The starting design is a 91-residue minibinder for MazF, an mRNA interferase from Pseudomonadaceae.

Target sequence: MMRITEAVRKQLKPGDLIRIALDPTVGSETQKTRPCIVLTEQALNAVSRTIIVVPLSTGSGPIMRLFPVLDPTQNDCGMHGSAVVTQMRALDPVARQGQWLGRVTDPAFLDAVRLNLAATLGITLDLLDPR

Starting design: GKKEKKELRAILELIKKIEEFVENGKEGEDELKKDVKEVVKESTGYNKWLARLVVAELLLVLKAKSKAEAEKVVAQRGGAIAAEAKDQLAQ

In silico complex, binder last:
């Protein structure tokens, strides 16, 4: 694990896995310190103090099964859980004393998270040929 | 009501069609894309979100580099959406 300094933040890219405190929160917001998947592009993270992340959760709930599931074979740091896109956050990882954990190694999982988020936001996806 | 249940059955049929598409070596892609677009267009509310998740499943299948990868997408993503649609039909 590596503390997220300003220099580390500037190198963060989609698929990086970090552990970061999500509190303060209220209500049904995902709480505590959790593994999260970085979504924002490196070029943006280099110039913005905040990044956008999606937390991993092992909890249950009515719609939890509809979120993409990361398994330990899909990353280099043994993380697992559902990528709860409805709990995405904009966070300052330096100020929150975040820790870099590793990376998602299966690009299909990262694609699944992006597409699930797009569908959840009501973005009408053209059926683009991804090949 | 009756409309929502019809929408859910259309979603389940699309999931089956995507599974068959993977099994037949991805024959009939254009027709499948057309079917998916129509179901999204005709679906409302919560079911429209589920239909968009079916679009996401198809896009992942189209990007898959092997039949085994596509089968995993069908089992995991298609399976989860189908389970949700079946539970909604039972309500």
């Amino acid at each position: 694990m590596m503390r997220i300094t300003e220099a580390v933040r500037k190198q963060l890219k989609p698929g990086d896995l970090i552990r970061i405190a999500l509190d303060p929160t209220v209500g049904s917001e995902t709480q505590k310190t959790r593994p999260c998947i970085v979504l924002t592009e490196q070029a943006l993270n280099a110039v913005s103090r905040t990044i956008i992340v999606v937390p991993l959760s092992t909890g249950s709930g009515p719609i939890m099964r509809l979120f993409p599931v990361l398994d330990p074979t899909q990353n280099d740091c043994g993380m697992h859980g559902s990528a709860v896109v409805t709990q995405m956050r904009a966070l300052d990882p330096v100020a929150r004393q975040g820790q870099w954990l590793g990376r998602v190694t299966d690009p299909a999982f990262l694609d699944a998270v992006r597409l699930n988020l797009a569908a959840t936001l009501g973005i009408t996806l053209d059926l683009l040929d991804p090949r | 009501g009756k409309k929502e249940k019809k929408e859910l059955r259309a979603i389940l049929e699309l999931i089956k069609k995507i599974e068959e598409f993977v099994e037949n070596g991805k024959e009939g892609e254009d027709e499948l894309k057309k079917d998916v677009k129509e179901v999204v267009k005709e679906s409302t509310g919560y079911n429209k979100w589920l239909a968009r998740l079916v679009v996401a499943e198809l896009l992942l299948v189209l990007k898959a580099k092997s039949k085994a990868e596509a089968e995993k997408v069908v089992a995991q993503r298609g399976g989860a959406i189908a389970a949700e649609a079946k539970d909604q039909l039972a309500q």

The binder's third helix lies along a largely hydrophobic stretch of the target, from D111 to L127. Its second helix reaches the target's C-terminal tail, and its fourth meets the target's R65, L66 and F67. All structures and binding effects here come from computation, and nothing has been measured. Edited positions always belong to the binder, and each variant is built from and compared with the working design, the best so far.

## Variant 1

The edits are K to E at position 34, which has no steady contact, and W to F at position 49, which packs against target I63 and L66 and hydrogen-bonds to T120. Predicted affinity increases, and this becomes the working design. F49 rests on target L66, A119 and T120, while E34 only grazes L128. The smaller ring may seat the helix better, though either edit could be responsible.

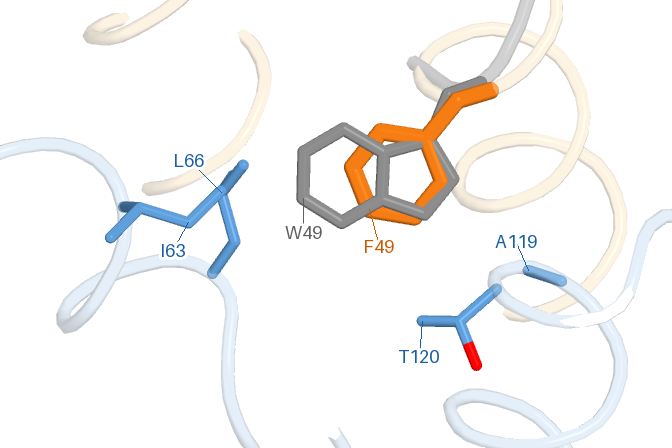
W to F at position 49 near target I63, L66, A119 and T120, with the old side chain gray, the new one orange and target residues blue. Throughout, dashed lines are the polar contacts of just the one model drawn; the text follows the consensus of the predictions, so the two can differ.

## Variant 2

R to H at position 52 replaces a residue that lies against target A119 and G122 and hydrogen-bonds to T124. K to M at position 63 replaces a salt-bridge partner of target D111. The modelled interaction gets much stronger, and both edits join the working design. H52 keeps the arginine's contacts, M63 packs against D111, and binder K37 now reaches target L125 and D129. A compact ring may suit this shallow surface, but its contribution cannot be separated from methionine's.

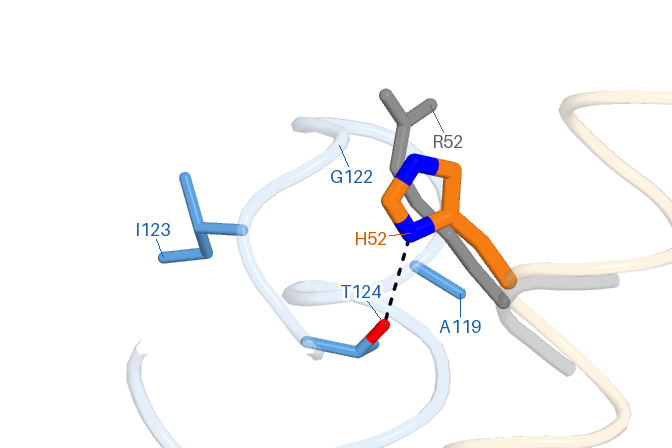
R to H at position 52, with target A119, G122 and T124.

## Variant 3

H to Q at position 52 removes the ring beside target G122 and T124, and D to K at position 87 alters a salt bridge with target R65. The variant is predicted to bind far more weakly and is dropped. Q52 retains only A119, and K87 brings positive charge near R65, so lost contacts and repulsion probably combine.

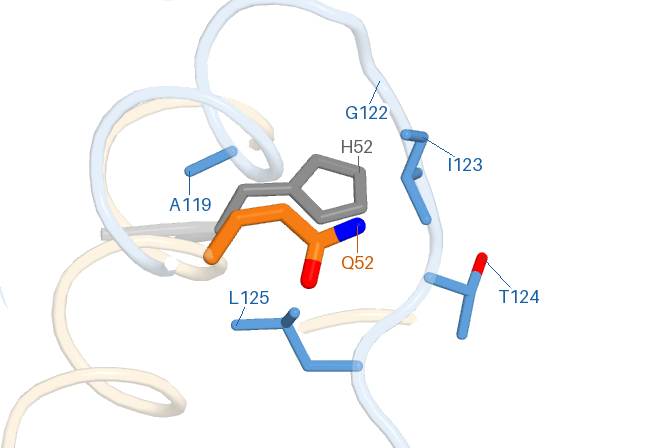
H to Q at position 52, with target A119, G122 and T124.

## Variant 4

The edits are K to V at position 33, which touches target L128, and R to W at position 77, which hydrogen-bonds to the backbone of target L66 and F67. Predicted affinity decreases sharply, so neither is kept. W77 packs against target F67, P68 and A112, but V33 loses contact and binder H52 loses its hydrogen bond. The bulky indole may shift the binder.

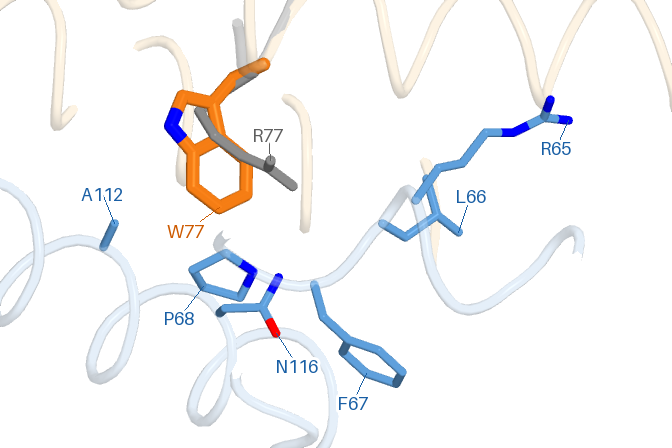
R to W at position 77, with target F67, P68 and A112.

## Variant 5

A to K at position 56 changes a residue resting on target L115, and M to N at position 63 changes one against target D111. The pair is computed to be highly unfavorable and is discarded. No reliable bound arrangement emerges, so contacts cannot explain the result. A long, charged side chain may not fit where alanine sits.

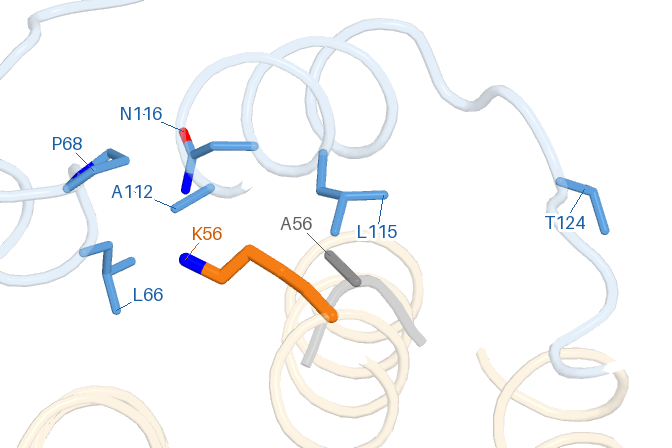
A to K at position 56, with target A112, L115 and N116.

## Variant 6

A to Q at position 56, over target L115, comes with I to T at position 81, which brushes target L66. The modelled interaction gets weaker, and the working design stands. Q56 adds hydrogen bonds to target N116 and the A112 backbone, while T81 stays marginal. These bonds may not repay the cost of burying a larger polar group.

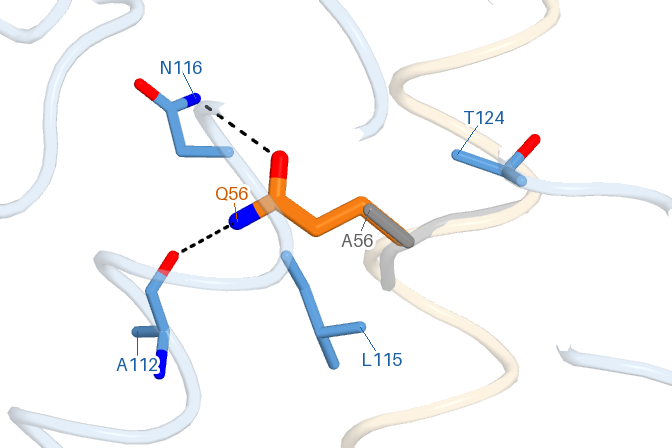
A to Q at position 56, with target A112, L115 and N116.

## Variant 7

K to M at position 33, beside target L128, is paired with H to L at position 52, the hydrogen-bond partner of target T124. This is predicted to impair binding severely and is not retained. M33 moves to target L125. L52 still covers A119 and G122 but cannot bond to T124, suggesting that hydrophobic contact alone is insufficient here.

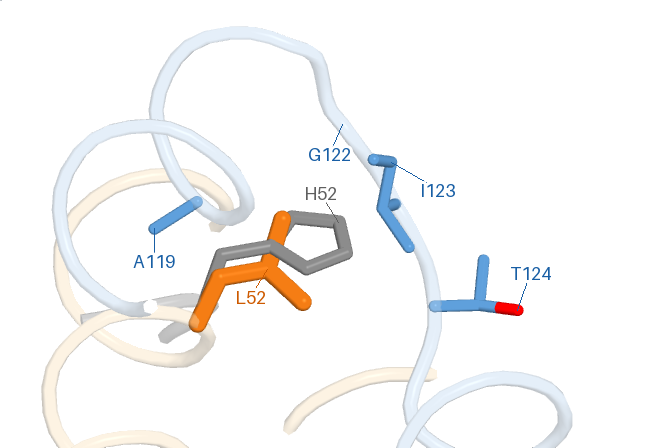
H to L at position 52, with target A119, G122 and T124.

## Variant 8

The edits are Y to M at position 46, loosely near target I63 and L66, and F to L at position 49, against target A119 and T120. Predicted affinity is essentially unchanged, and the working design stays. Both new residues touch their predecessors' partners only lightly, so this edge appears not to require aromatic rings.

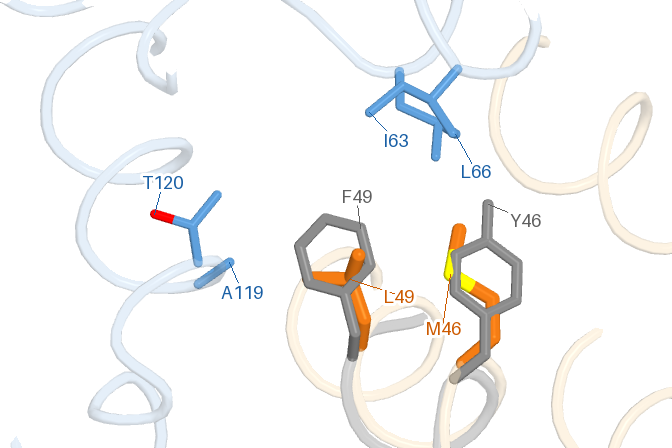
F to L at position 49 and Y to M at position 46, with target I63, L66, A119 and T120.

## Variant 9

L to M at position 59 alters a contact with target L115, L127 and L128, while R to E at position 77 removes the group bonding to the target's L66 and F67 backbone. The modelled interaction holds about level, and neither edit is adopted. M59 covers the same leucines, and E77 merely skims target A112. The arginine's hydrogen bonds seem dispensable, unless methionine offsets their loss.

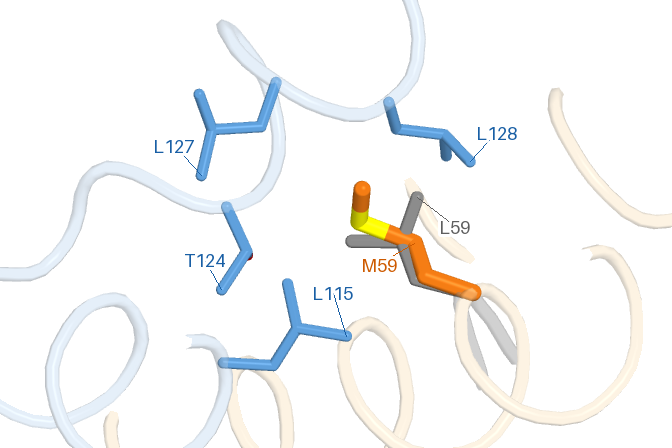
L to M at position 59, with target L115, L127 and L128.

## Variant 10

A to P at position 56, on target L115, accompanies L to K at position 60, on target D111, A112 and L115. Predicted affinity decreases steeply, and both are rejected. P56 still touches L115, but K60 has no steady contact. Proline probably strains the helix, while lysine leaves a hydrophobic patch uncovered.

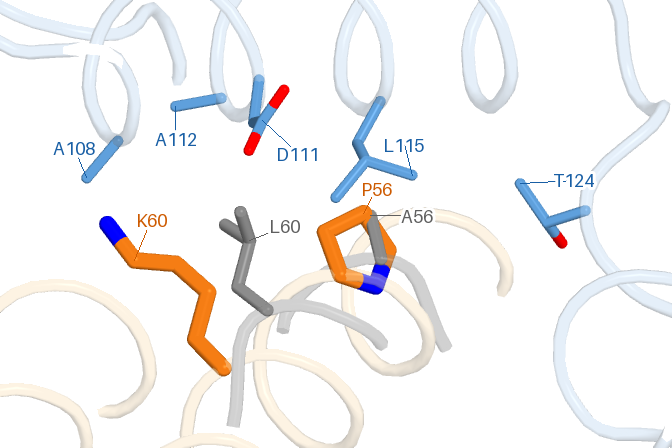
L to K at position 60 and A to P at position 56, with target D111, A112 and L115.

## Variant 11

F to P at position 49 changes the ring on target A119 and T120, and A to Y at position 56 enlarges the residue on target L115. The result is predicted to bind much more weakly and is set aside. P49 loses contact, whereas Y56 spreads over target A112, L115 and N116. Tyrosine may wedge the surfaces apart, and proline may distort the helix.

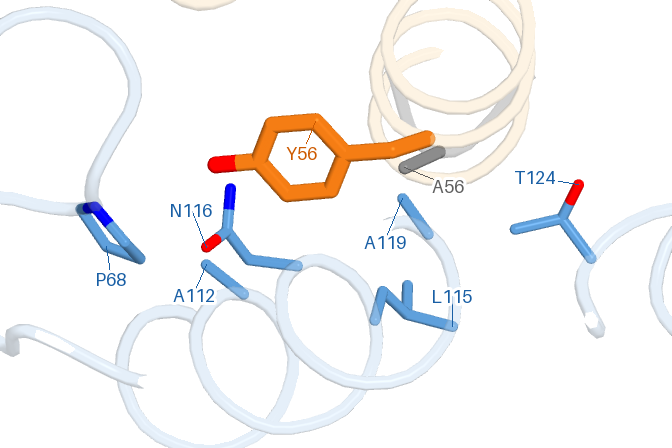
A to Y at position 56, with target A112, L115 and N116.

## Variant 12

K to V at position 33, next to target L128, is combined with D to K at position 87, salt-bridged to target R65. The combination is computed to be unfavorable and is dropped. V33 keeps the L128 contact this time, making repulsion between K87 and R65 the likelier cause.

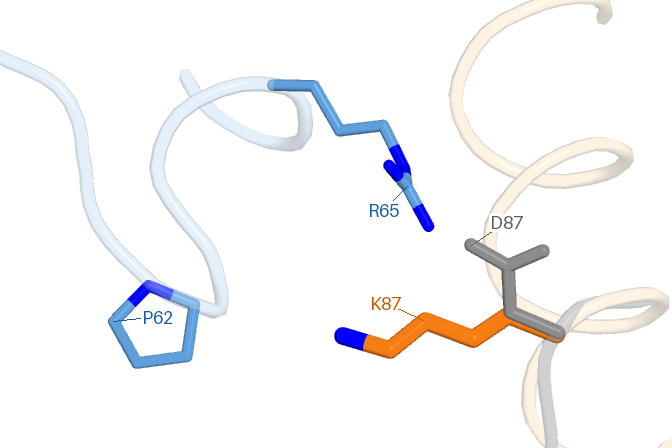
D to K at position 87, with target P62 and R65.

## Variant 13

The edits are V to Y at position 55, nestled against target T124, L125 and L128, and R to L at position 77, bonded to the target's L66 and F67 backbone. The modelled interaction gets much weaker, so the working design remains. Y55 keeps only L125, L77 scarcely reaches L66, and binder K33 and K37 leave the tail's leucines. Since glutamate was tolerated at 77, crowding by tyrosine is a plausible cause.

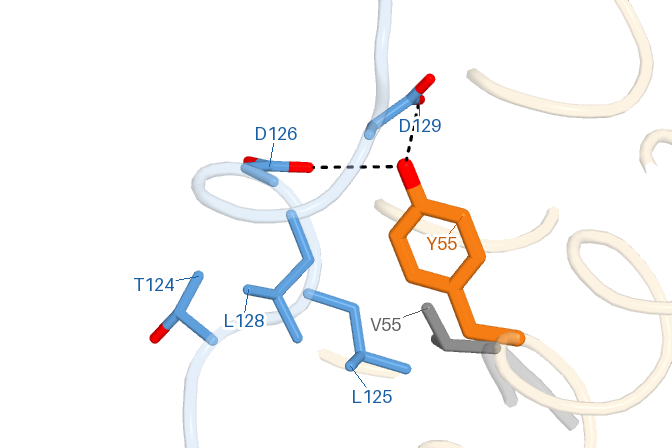
V to Y at position 55, with target T124, L125 and L128.

## Variant 14

K to F at position 37 replaces a residue that lies along target L125 and L128 and salt-bridges to D129. H to N at position 52 replaces the ring on target A119, G122 and T124. Predicted affinity decreases, and neither edit is kept. F37 touches target L125 and R131 but forms no salt bridge. N52 still bonds to T124 but leaves G122, hinting that shape matters alongside hydrogen bonding.

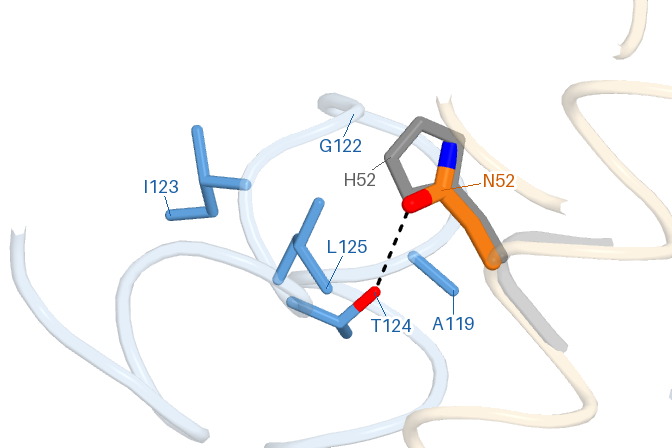
H to N at position 52, with target A119, G122 and T124.

## Variant 15

K to L at position 37, the partner of target L125, L128 and D129, comes with Y to F at position 46, lightly touching target I63 and L66. These edits are predicted to impair binding and are discarded. F46 packs more closely on I63, but L37 retains only L125. Lysine probably fits because it offers both a hydrocarbon stem and a charged tip.

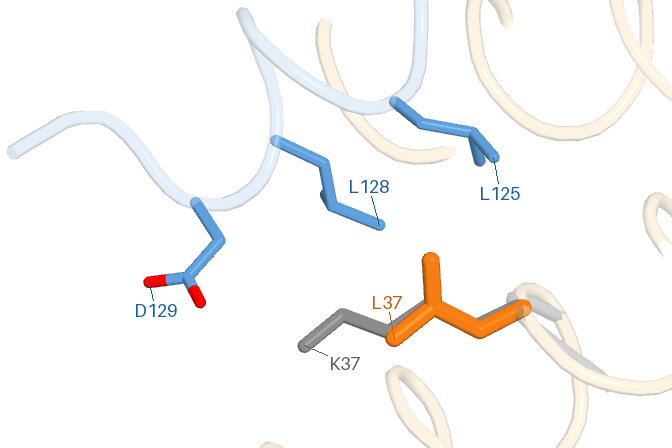
K to L at position 37, with target L125, L128 and D129.

## Variant 16

L to Q at position 58, which grazes target L128, is paired with L to M at position 60, on target D111, A112 and L115. The pair is computed to be strongly unfavorable and is not adopted. Q58 has no steady contact, and M60 loses D111. Methionine may fit less snugly, or glutamine may disturb the binder's own packing.

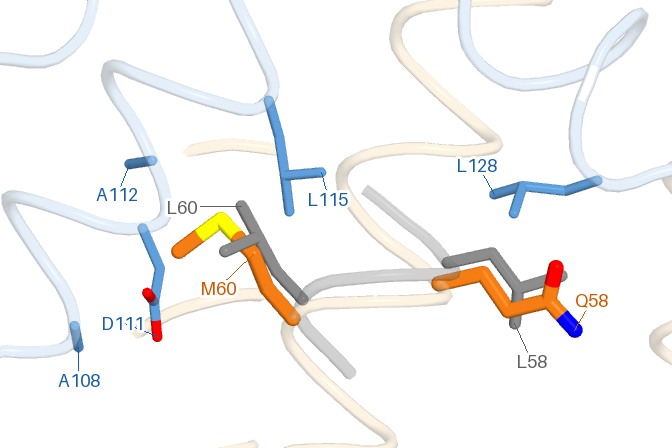
L to M at position 60 and L to Q at position 58, with target D111, A112, L115 and L128.

## Variant 17

The edits are L to V at position 60, against target D111, A112 and L115, and E to K at position 69, just touching target A108. Predicted affinity decreases greatly, leaving the working design in place. V60 no longer reaches D111, and K69 only brushes target D106. Valine's shorter reach and lower helix propensity may contribute, as may the charge reversal.

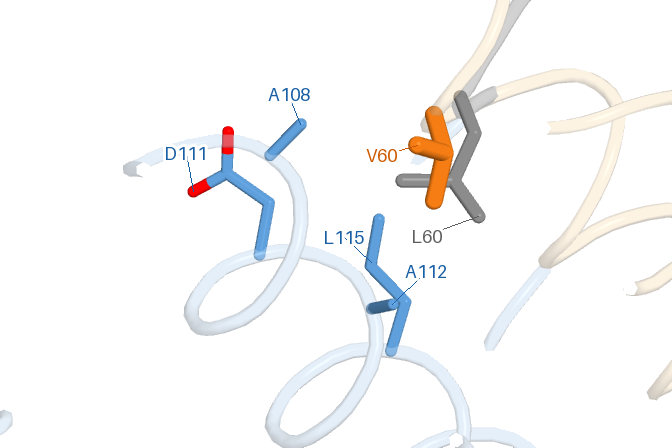
L to V at position 60, with target D111, A112 and L115.

## Variant 18

I to V at position 81 shortens a residue skimming target L66. E to L at position 84 changes one that packs on target R65 and L66 and salt-bridges to R65. The variant is predicted to bind far more weakly and is rejected. V81 loses contact, while L84 keeps the packing without the charge. The missing salt bridge is a likely cause.

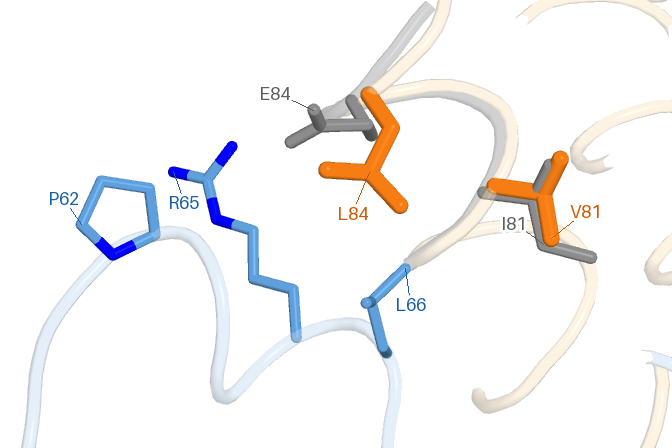
E to L at position 84 and I to V at position 81, with target R65 and L66.

## Variant 19

F to Y at position 49, on target A119 and T120, accompanies L to D at position 60, on target D111, A112 and L115. The modelled interaction gets weaker, and neither edit is carried forward. Y49 keeps the same partners, whereas D60 retains only L115. The shrunken contact at 60 probably explains more than the added hydroxyl.

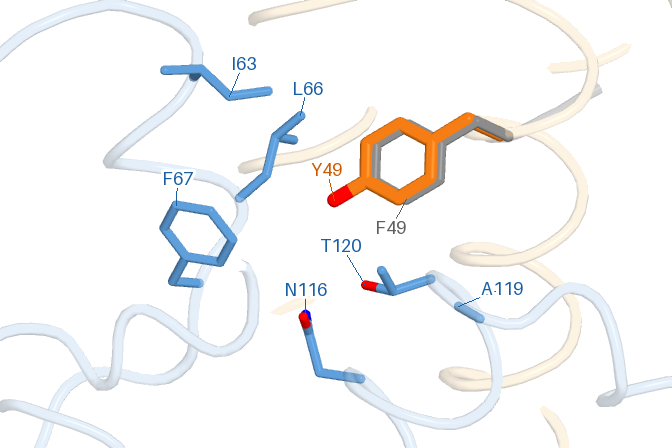
F to Y at position 49, with target A119 and T120.

## The final design

The best design is variant 2, which carries K to E at position 34, W to F at position 49, R to H at position 52 and K to M at position 63. It is predicted to bind much more tightly than the start, with a confidently modelled interface.

Final sequence: GKKEKKELRAILELIKKIEEFVENGKEGEDELKEDVKEVVKESTGYNKFLAHLVVAELLLVLMAKSKAEAEKVVAQRGGAIAAEAKDQLAQ

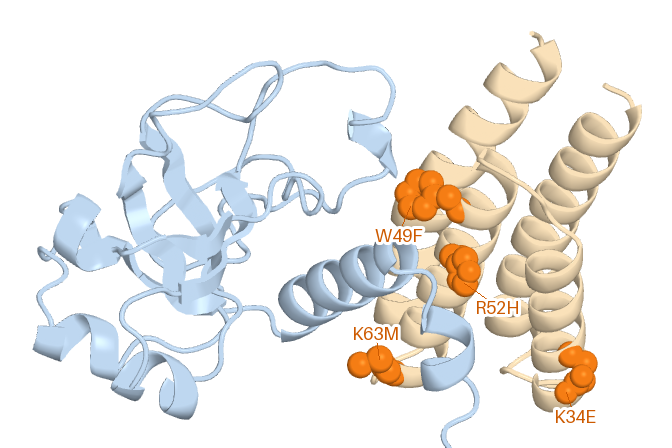
The final complex, with the target pale blue, the binder pale orange and side chains that differ from the start as orange spheres.

## What the target wants

Because edits came in pairs, preferences at single positions are inferences. The predictions favor a closely fitted third helix on the binder: alanine at 56 and leucine at 60 over target L115, valine at 55 against the tail, and leucine or methionine at 59. Histidine is favored at 52, where it both covers target A119 and G122 and hydrogen-bonds to T124. Methionine at 63 accompanies a large predicted gain, and position 49 accepts phenylalanine or leucine.

Around this core, the predictions favor complementary charge, with binder E84 and D87 facing target R65 and binder K37 facing target D129. Binder positions 46 and 77 allow some latitude, although variants with tryptophan or leucine at 77 fare poorly. The predictions argue against bulk at 55 or 56, replacing leucine at 60, proline in the third helix and positive charge near target R65, even when an edit adds new contacts.